# Substitutions in a minibinder against a Por secretion system protein

The target is a Por secretion system C-terminal sorting domain-containing protein from Prolixibacteraceae.

Target sequence: MMYEAPFKSVLIVSPNPTSGETTVSIEPEVTKDEFLKSTSTETTLDENTEWDIEVYDNMQSLKLKKQKLKGKSTRIGTQSWKEGVYMVRVKYNGEILTGKLIVK

Starting binder: HIGSLKGAKFLLRVGMRILREQFEEVIGDDDKLEVEVNTELNEIFDIALKKLKSPKLRLKVIRLLKRTVKNVKISKSNAVSTARKIKREFRAIN

This is the structural model for those sequences.
């Protein structure tokens, strides 16, 4: 979809569930209608905007923190993490984005 | 019209996110069902991504994904079987 991008961003965690590495990405929000109508895509998200990520376990204990990231994604290794549900919290462009990460 | 692999991968990620949201609407906070359905959705993504890399199959993958997102009917009781049916459909693309 070549498109004047929506001004909102979404957090994507994939693979999810994961048994090892997963990638957390920031992408433009695309609606169902926009997706169904699309024939090609181009994203214009600013890769120079710094962002931070934190991941918390189900006890709200911090498992991972990275700051001043650039680009649109980062990889997270979960090989040593207990199975369970984790909260991903991203600060990007003045916004807080959250997502669930399931480790199995 | 999906000419580039990069553009097609973006559409795949978007479509899979929308599909996951449709499942999540019926799953609610049922943790075991969430794990089971999302395991199927990961497998669907892997199958679709592999076939997307073939220029011959690329458009077929995106067309099936759009048809799926448009038409799928999900209930909590059929969520896993629906995900498995979708997986079978992607697996059948040749």
């Amino acid at each position: 979809m070549m498109y004047e991008a929506p001004f909102k961003s979404v957090l994507i965690v994939s693979p999810n569930p994961t048994s090892g590495e997963t990638t957390v990405s920031i992408e433009p929000e695309v609606t169902k209608d926009e997706f169904l109508k699309s024939t090609s895509t181009e994203t214009t998200l600013d890769e120079n905007t710094e962002w931070d990520i934190e991941v918390y376990d189900n006890m709200q204990s911090l498992k991972l923190k990275k700051q001043k990231l650039k680009g649109k994604s980062t990889r997270i290794g979960t090989q040593s993490w207990k199975e369970g549900v984790y909260m991903v919290r991203v600060k990007y462009n003045g916004e807080i984005l959250t997502g669930k990460l399931i480790v199995k | 019209h999906i000419g580039s692999l990069k553009g097609a991968k973006f559409l795949l990620r978007v479509g899979m996110r929308i599909l996951r949201e449709q499942f999540e609407e019926v799953i609610g906070d049922d943790d075991k069902l969430e794990v089971e359905v999302n395991t199927e959705l990961n497998e669907i993504f892997d199958i679709a991504l592999k076939k997307l890399k073939s220029p011959k199959l690329r458009l077929k993958v995106i067309r099936l994904l759009k048809r799926t997102v448009k038409n799928v009917k999900i209930s909590k009781s059929n969520a896993v079987s629906t995900a498995r049916k979708i997986k079978r459909e992607f697996r059948a693309i040749n």

Nothing here is measured in a lab: the structures and the effect of each substitution are computer predictions.

1. What does Glu34→Leu do? In the binder's second helix, Glu34 forms a salt bridge with target Lys100 and rests against target Ile102. The substitution is predicted to be harmless, and the starting design remains the running best. Leucine still touches Lys100, while binder Asp31 and Asn38 pick up contacts with target Val85 and Ile102, respectively. The salt bridge seems dispensable, or these contacts make up for it.

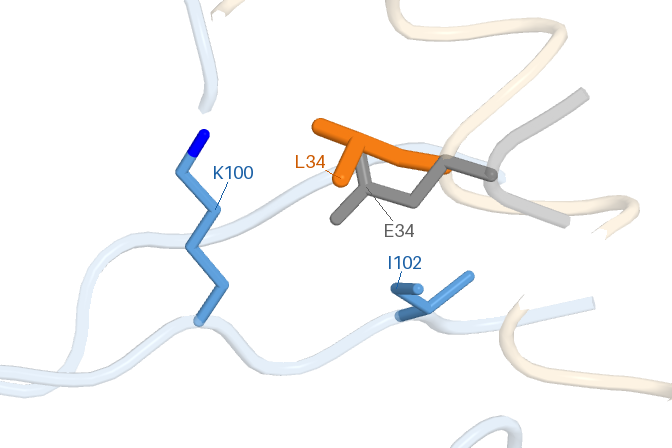
Glu34→Leu, with the old side chain in gray, the new one in orange, and target Lys100 and Ile102 in blue. These views use one predicted model apiece and draw its polar contacts as dashes; the text follows the consensus of the predictions, so the two can differ.

2. How does Glu34→Arg/Asn42→Val fare? Glu34 pairs with target Lys100, and Asn42, further along the same helix, touches target Pro15 and hydrogen-bonds to the backbone of target Asn16 and Pro17. Computed binding goes down, and the pair is dropped. No reliable pose emerges. Arginine might repel the lysine, and valine's side chain cannot form hydrogen bonds, but this step cannot separate the two effects.

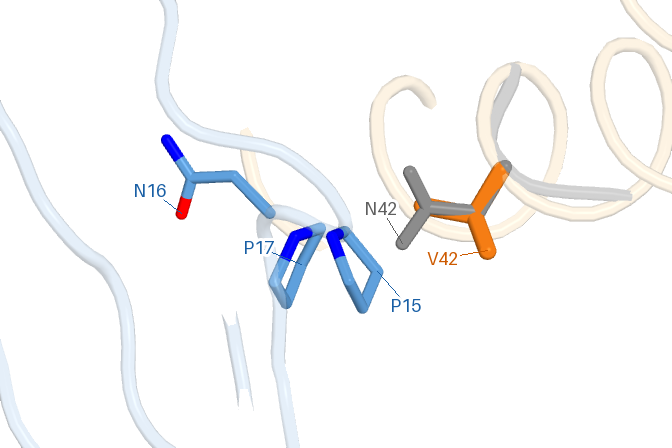
Asn42→Val near target Pro15, Asn16 and Pro17, with the variant laid onto the earlier design's pose.

3. What happens with Leu65→His? Leu65, in the binder's third helix, lies against target Phe35. The variant scores far below the running best, so leucine stays. The binder can no longer be placed with confidence. Phe35 is surrounded by hydrophobic binder side chains from the first and third helices, and a polar imidazole ring probably fits that cluster poorly.

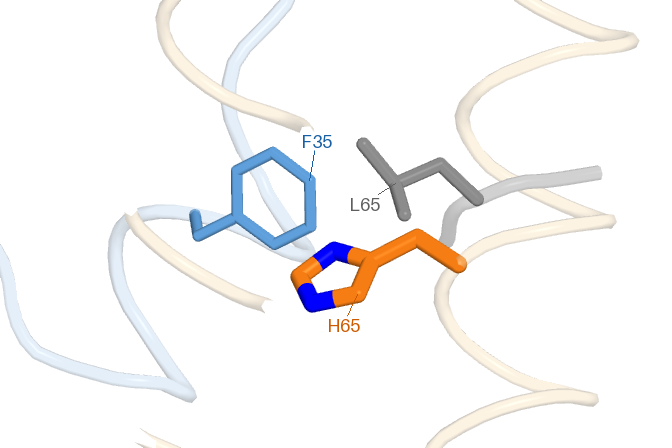
Leu65→His beside target Phe35.

4. Does His1→Asn make a difference? His1 sits in the loop at the binder's N-terminus and has no consistent contact with the target. Predicted affinity is about the same, and the substitution is not kept. The backbone of Asn1 hydrogen-bonds to target Ser40, while binder Phe10 loses touch with target Pro28. A bond at a presumably mobile chain end may be worth little.

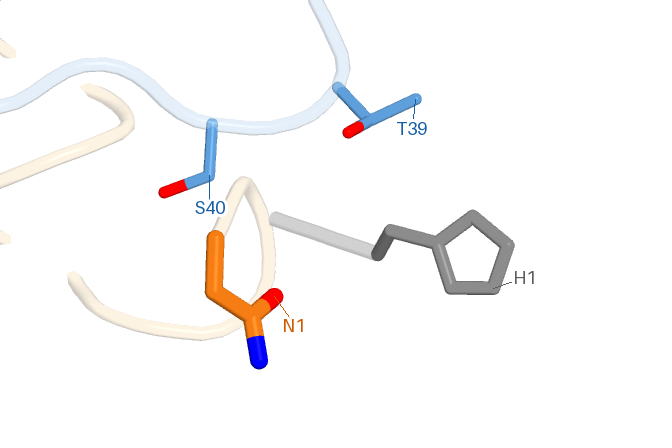
His1→Asn near target Thr39 and Ser40, with the old binder laid onto the new pose.

5. What comes of Asn38→His? Asn38, in the binder's second helix, leans on target Pro17. Computed binding holds steady, and the running best stands. Histidine keeps the proline contact and also reaches target Ile102, so there appears to be room for a ring, although the added contact brings no evident benefit.

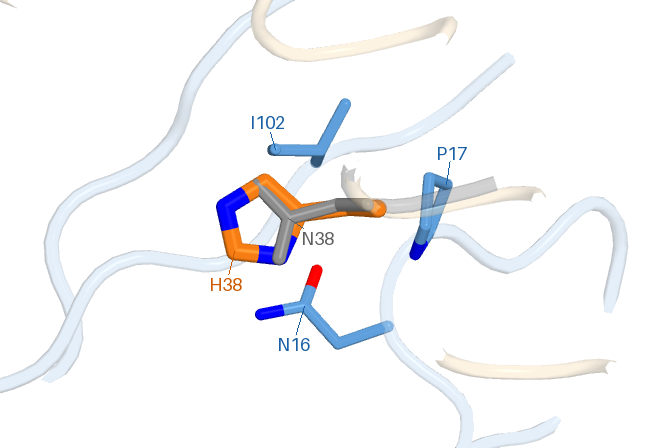
Asn38→His with target Asn16, Pro17 and Ile102.

6. How does the binder respond to Phe10→Gln? From the first helix, Phe10 touches target Glu27, Pro28, Val30 and Thr41. The substitution is predicted to be harmless, though it is not carried forward. Glutamine retains only the Thr41 contact. This suggests that the ring's other contacts contribute little, and that having many neighbors need not make a residue important.

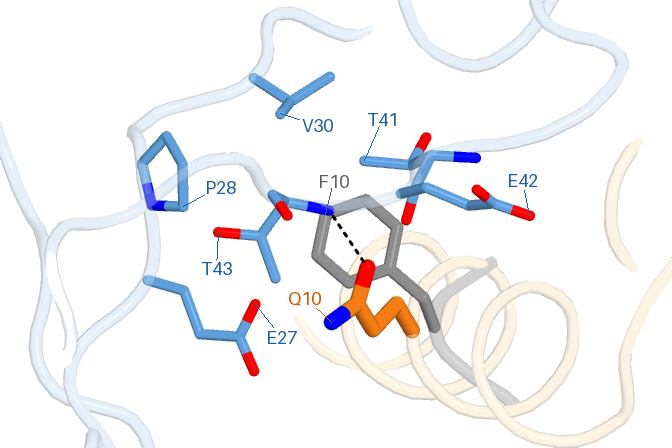
Phe10→Gln among target Glu27, Pro28, Val30, Thr41, Glu42 and Thr43.

7. What is the effect of Asn38→Gln? This lengthens by one carbon the binder side chain that meets target Pro17. The variant scores level with the running best and is set aside. Glutamine touches the same proline, consistent with one amide simply standing in for another.

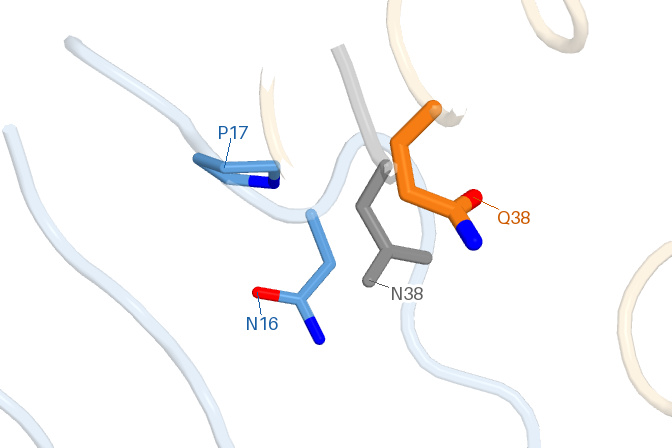
Asn38→Gln beside target Asn16 and Pro17.

8. What follows from Glu34→Trp? Binder Glu34 still has its salt bridge to target Lys100 and its contact with target Ile102. The substitution is predicted to improve binding, and the variant becomes the running best. Tryptophan touches both residues and extends to target Asn16 and Pro17. Since leucine brings no gain here, the likely advantage is the breadth of the indole ring more than hydrophobicity alone.

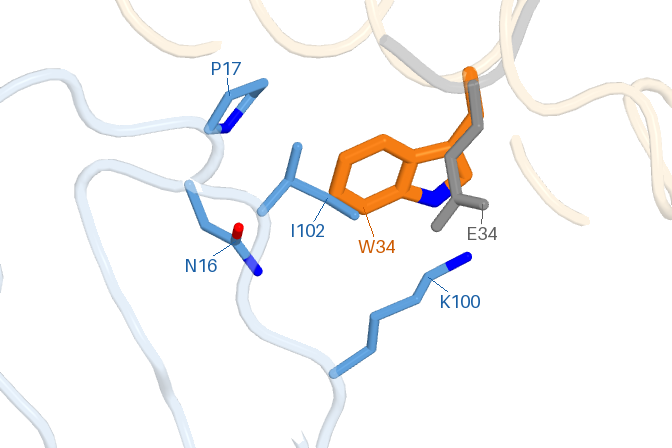
Glu34→Trp with target Asn16, Pro17, Lys100 and Ile102.

9. Where does Trp34→Leu/Val69→Trp lead? Binder Trp34 spans target Asn16, Pro17, Lys100 and Ile102, while Val69, in the third helix, sits against target Lys32 and Phe35. Predicted affinity is far lower, and neither substitution is kept. There is no trustworthy pose to inspect. Leucine presumably gives back the gain from step 8, and a bulky Trp69 may crowd Phe35, but the latter substitution is not tested alone.

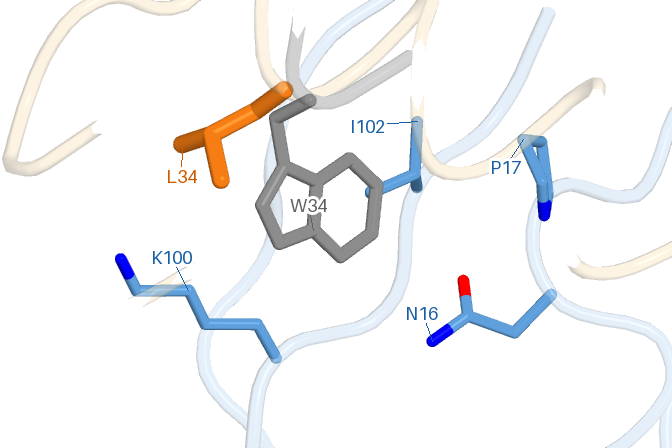
Trp34→Leu with target Asn16, Pro17, Lys100 and Ile102.

10. What about Ile18→Val/Asn38→Gln? Ile18, in the binder's first helix, contacts target Lys32 and Phe35, and binder Asn38 now only grazes target Asn16 and Pro17. The pair is predicted to be harmful and is discarded. Val18 keeps Lys32 but loses Phe35, Gln38 touches Pro17, and binder Phe10 parts from target Val30. The shorter side chain at 18 is the likelier cause, since Gln38 is neutral in step 7, though that design lacks Trp34.

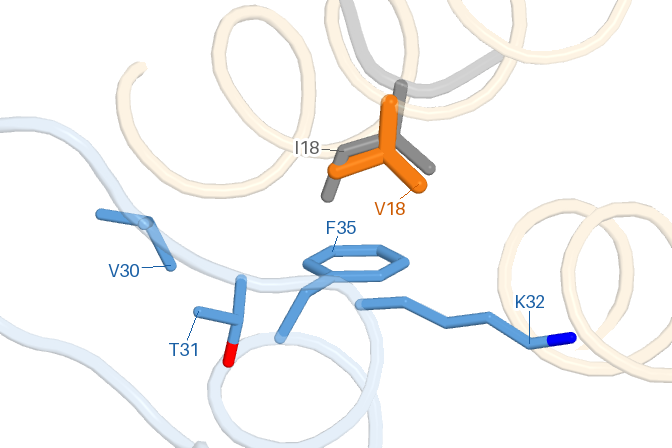
Ile18→Val near target Val30, Thr31, Lys32 and Phe35.

11. How does Gly7→Asn turn out? Gly7, early in the binder's first helix, has no side chain and just brushes target Thr41. Computed binding goes up, and Asn7 joins Trp34 in the running best. Asparagine hydrogen-bonds to the backbone of target Thr39 and to target Ser40, which it also rests against. Its amide probably helps by giving this polar loop a partner that glycine cannot supply.

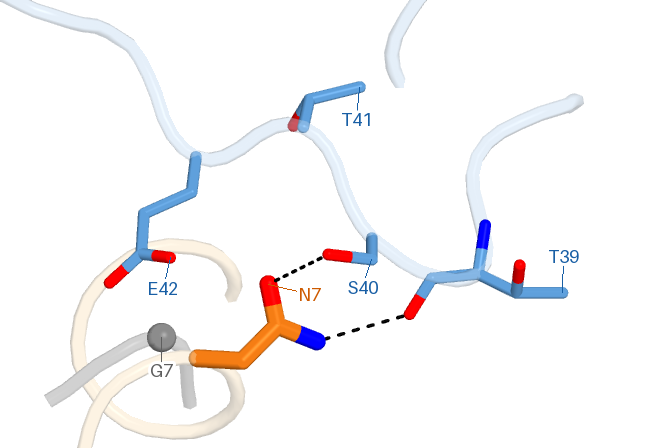
Gly7→Asn alongside target Thr39, Ser40, Thr41 and Glu42.

12. What does Asn42→Asp change? In the running best, Asn42 touches target Pro15 and hydrogen-bonds to the backbone of target Pro17. The substitution is predicted to impair binding, so asparagine stays. Aspartate makes no lasting contact with the target. It has nearly the same shape but is charged and cannot donate a hydrogen bond, which suggests that the target backbone needs a donor here.

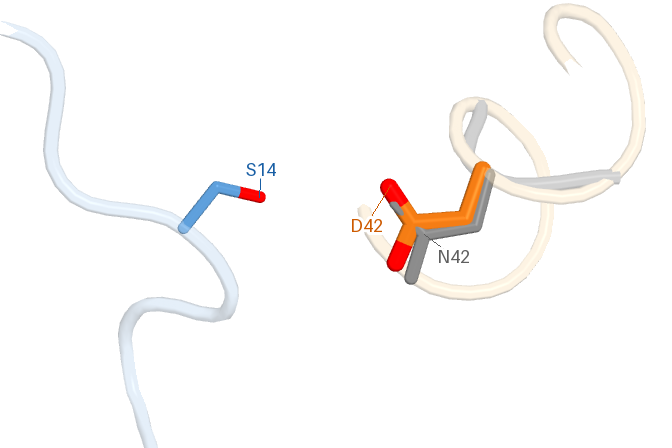
Asn42→Asp near target Ser14, with the old binder laid onto the new pose.

13. How does Gly15→Leu play out? Gly15, in the binder's first helix, is just within reach of target Phe35. Computed binding goes down sharply, and glycine is retained. With no dependable pose, the reason is an inference: the absence of a side chain may leave the space that Phe35 occupies, and leucine would either fill it or push the binder's helices apart.

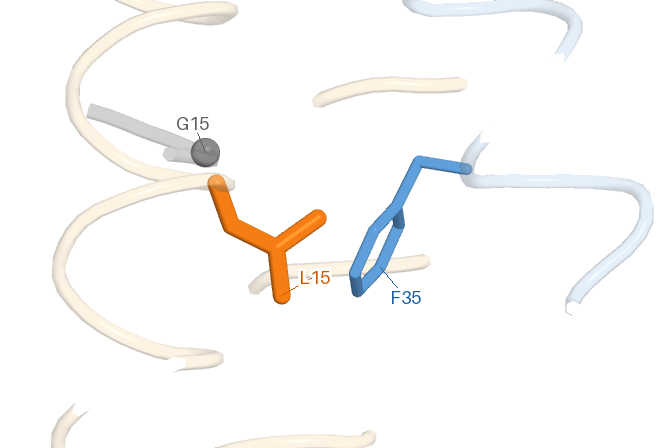
Gly15→Leu beside target Phe35.

14. What results from Asn38→Phe? Binder Asn38 makes only glancing contact with target Asn16 and Pro17. The variant scores above the running best and replaces it. Phenylalanine touches those residues just as lightly, so its own contacts do not explain the gain. Elsewhere, binder Ile2 forms a hydrogen bond with target Thr39, backbone to backbone, and binder Arg20 bonds to the backbone of target Asn16. The ring may act indirectly, by adjusting how the binder sits.

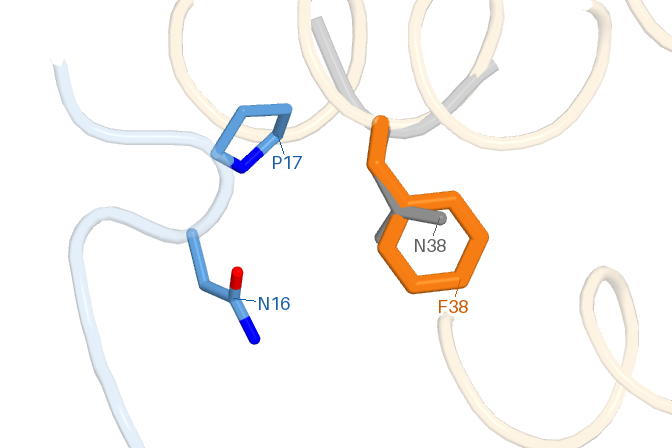
Asn38→Phe beside target Asn16 and Pro17.

15. Does Glu25→Pro/Leu41→Phe alter anything? Neither Glu25, in the binder's first helix, nor Leu41, in its second, is in regular contact with the target. The pair is predicted to be helpful, and both enter the running best. The new residues do not engage the target either. Binder Phe10 gains a contact with target Pro28, binder Lys66 changes how it hydrogen-bonds to target Ser38, and binder Ile2 loses its bond to target Thr39. A subtle change in the binder's shape is plausible, but the contacts offer no clear explanation, and neither substitution can be credited alone.

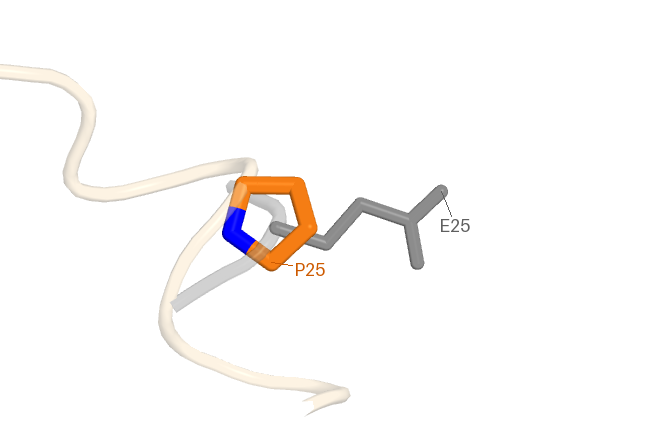
Glu25→Pro, with no target residue close enough to be drawn.

16. What does Phe38→Gln bring? Binder Phe38 skims target Asn16 and Pro17. Predicted affinity is much lower, and phenylalanine stays. Glutamine hydrogen-bonds to the Asn16 backbone and touches Asn16 and target Ile102, but the whole binder shifts. Binder Lys9 gains a salt bridge to target Glu27, binder Phe10 trades target Pro28 and Thr41 for Val30, and binder Leu11 leaves target Phe35. Glutamine matches asparagine in step 7, so the loss probably reflects giving up the ring and disturbing this particular design's fit.

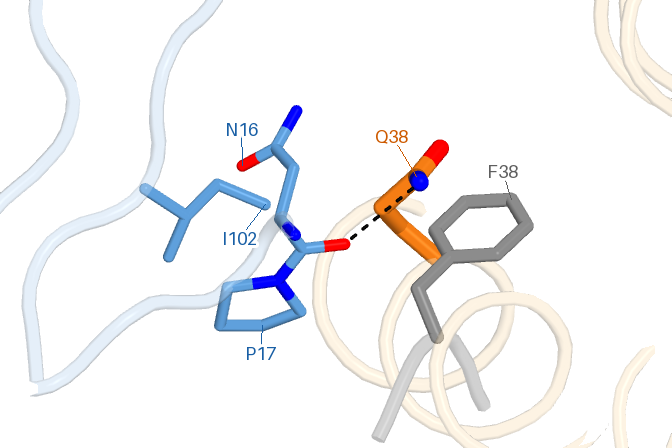
Phe38→Gln with target Asn16, Pro17 and Ile102.

17. How does Arg17→Ala compare? Arg17, in the binder's first helix, lies across target Val10 and Ile12 and hydrogen-bonds to the backbone of target Val30. Computed binding is essentially unchanged, and the running best keeps its arginine. Alanine holds only the Ile12 contact, and binder Lys66 returns to bonding with the backbone of target Ser38. Arginine's extra contacts may roughly cancel the cost of ordering and desolvating a long, charged side chain.

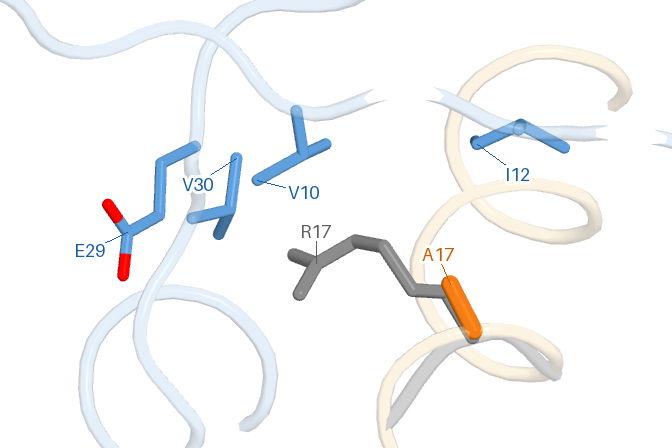
Arg17→Ala near target Val10, Ile12, Glu29 and Val30.

The best design overall comes from step 15. It carries Gly7→Asn/Glu25→Pro/Glu34→Trp/Asn38→Phe/Leu41→Phe, scores far above the starting design, and has a confidently predicted interface.

Final binder: HIGSLKNAKFLLRVGMRILREQFEPVIGDDDKLWVEVFTEFNEIFDIALKKLKSPKLRLKVIRLLKRTVKNVKISKSNAVSTARKIKREFRAIN

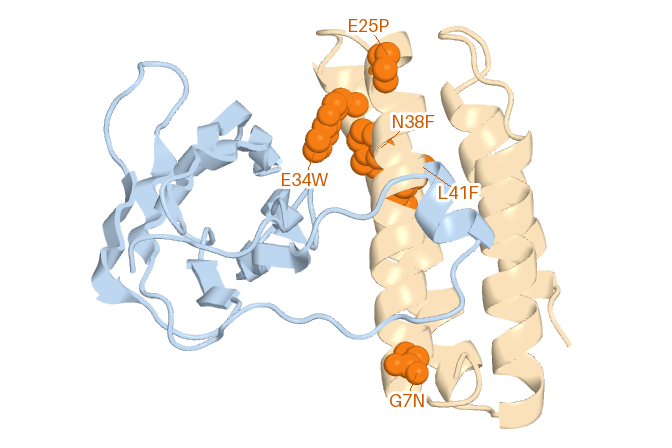
The whole final complex, with the target in pale blue, the binder in pale orange, and the side chains that differ from the start as orange spheres.

What does this target want from a binder? The predictions favor a snug hydrophobic pocket around target Phe35, built from binder Leu11, Val14, Ile18, Leu65 and Val69, with Lys66 alongside and Gly15 apparently leaving room. They argue strongly against a polar ring at 65 or bulk at 15. Shortening Ile18 and enlarging Val69 also look risky, though that evidence comes from paired substitutions.

On the binder's second helix, the predictions favor a broad aromatic side chain at 34, with tryptophan reaching from target Asn16 and Pro17 to Lys100 and Ile102. At 42 they favor a neutral hydrogen-bond donor, asparagine, over a negative charge. At 38 they prefer phenylalanine to either amide, despite its light contact.

On the first helix, they favor a small polar side chain, Asn7, bonding to the target loop at Thr39 and Ser40. Binder Pro25 and Phe41 are favored as a pair for reasons that remain unclear. Binder Phe10 and Arg17 look well connected, yet each can give up most of its contacts at little predicted cost.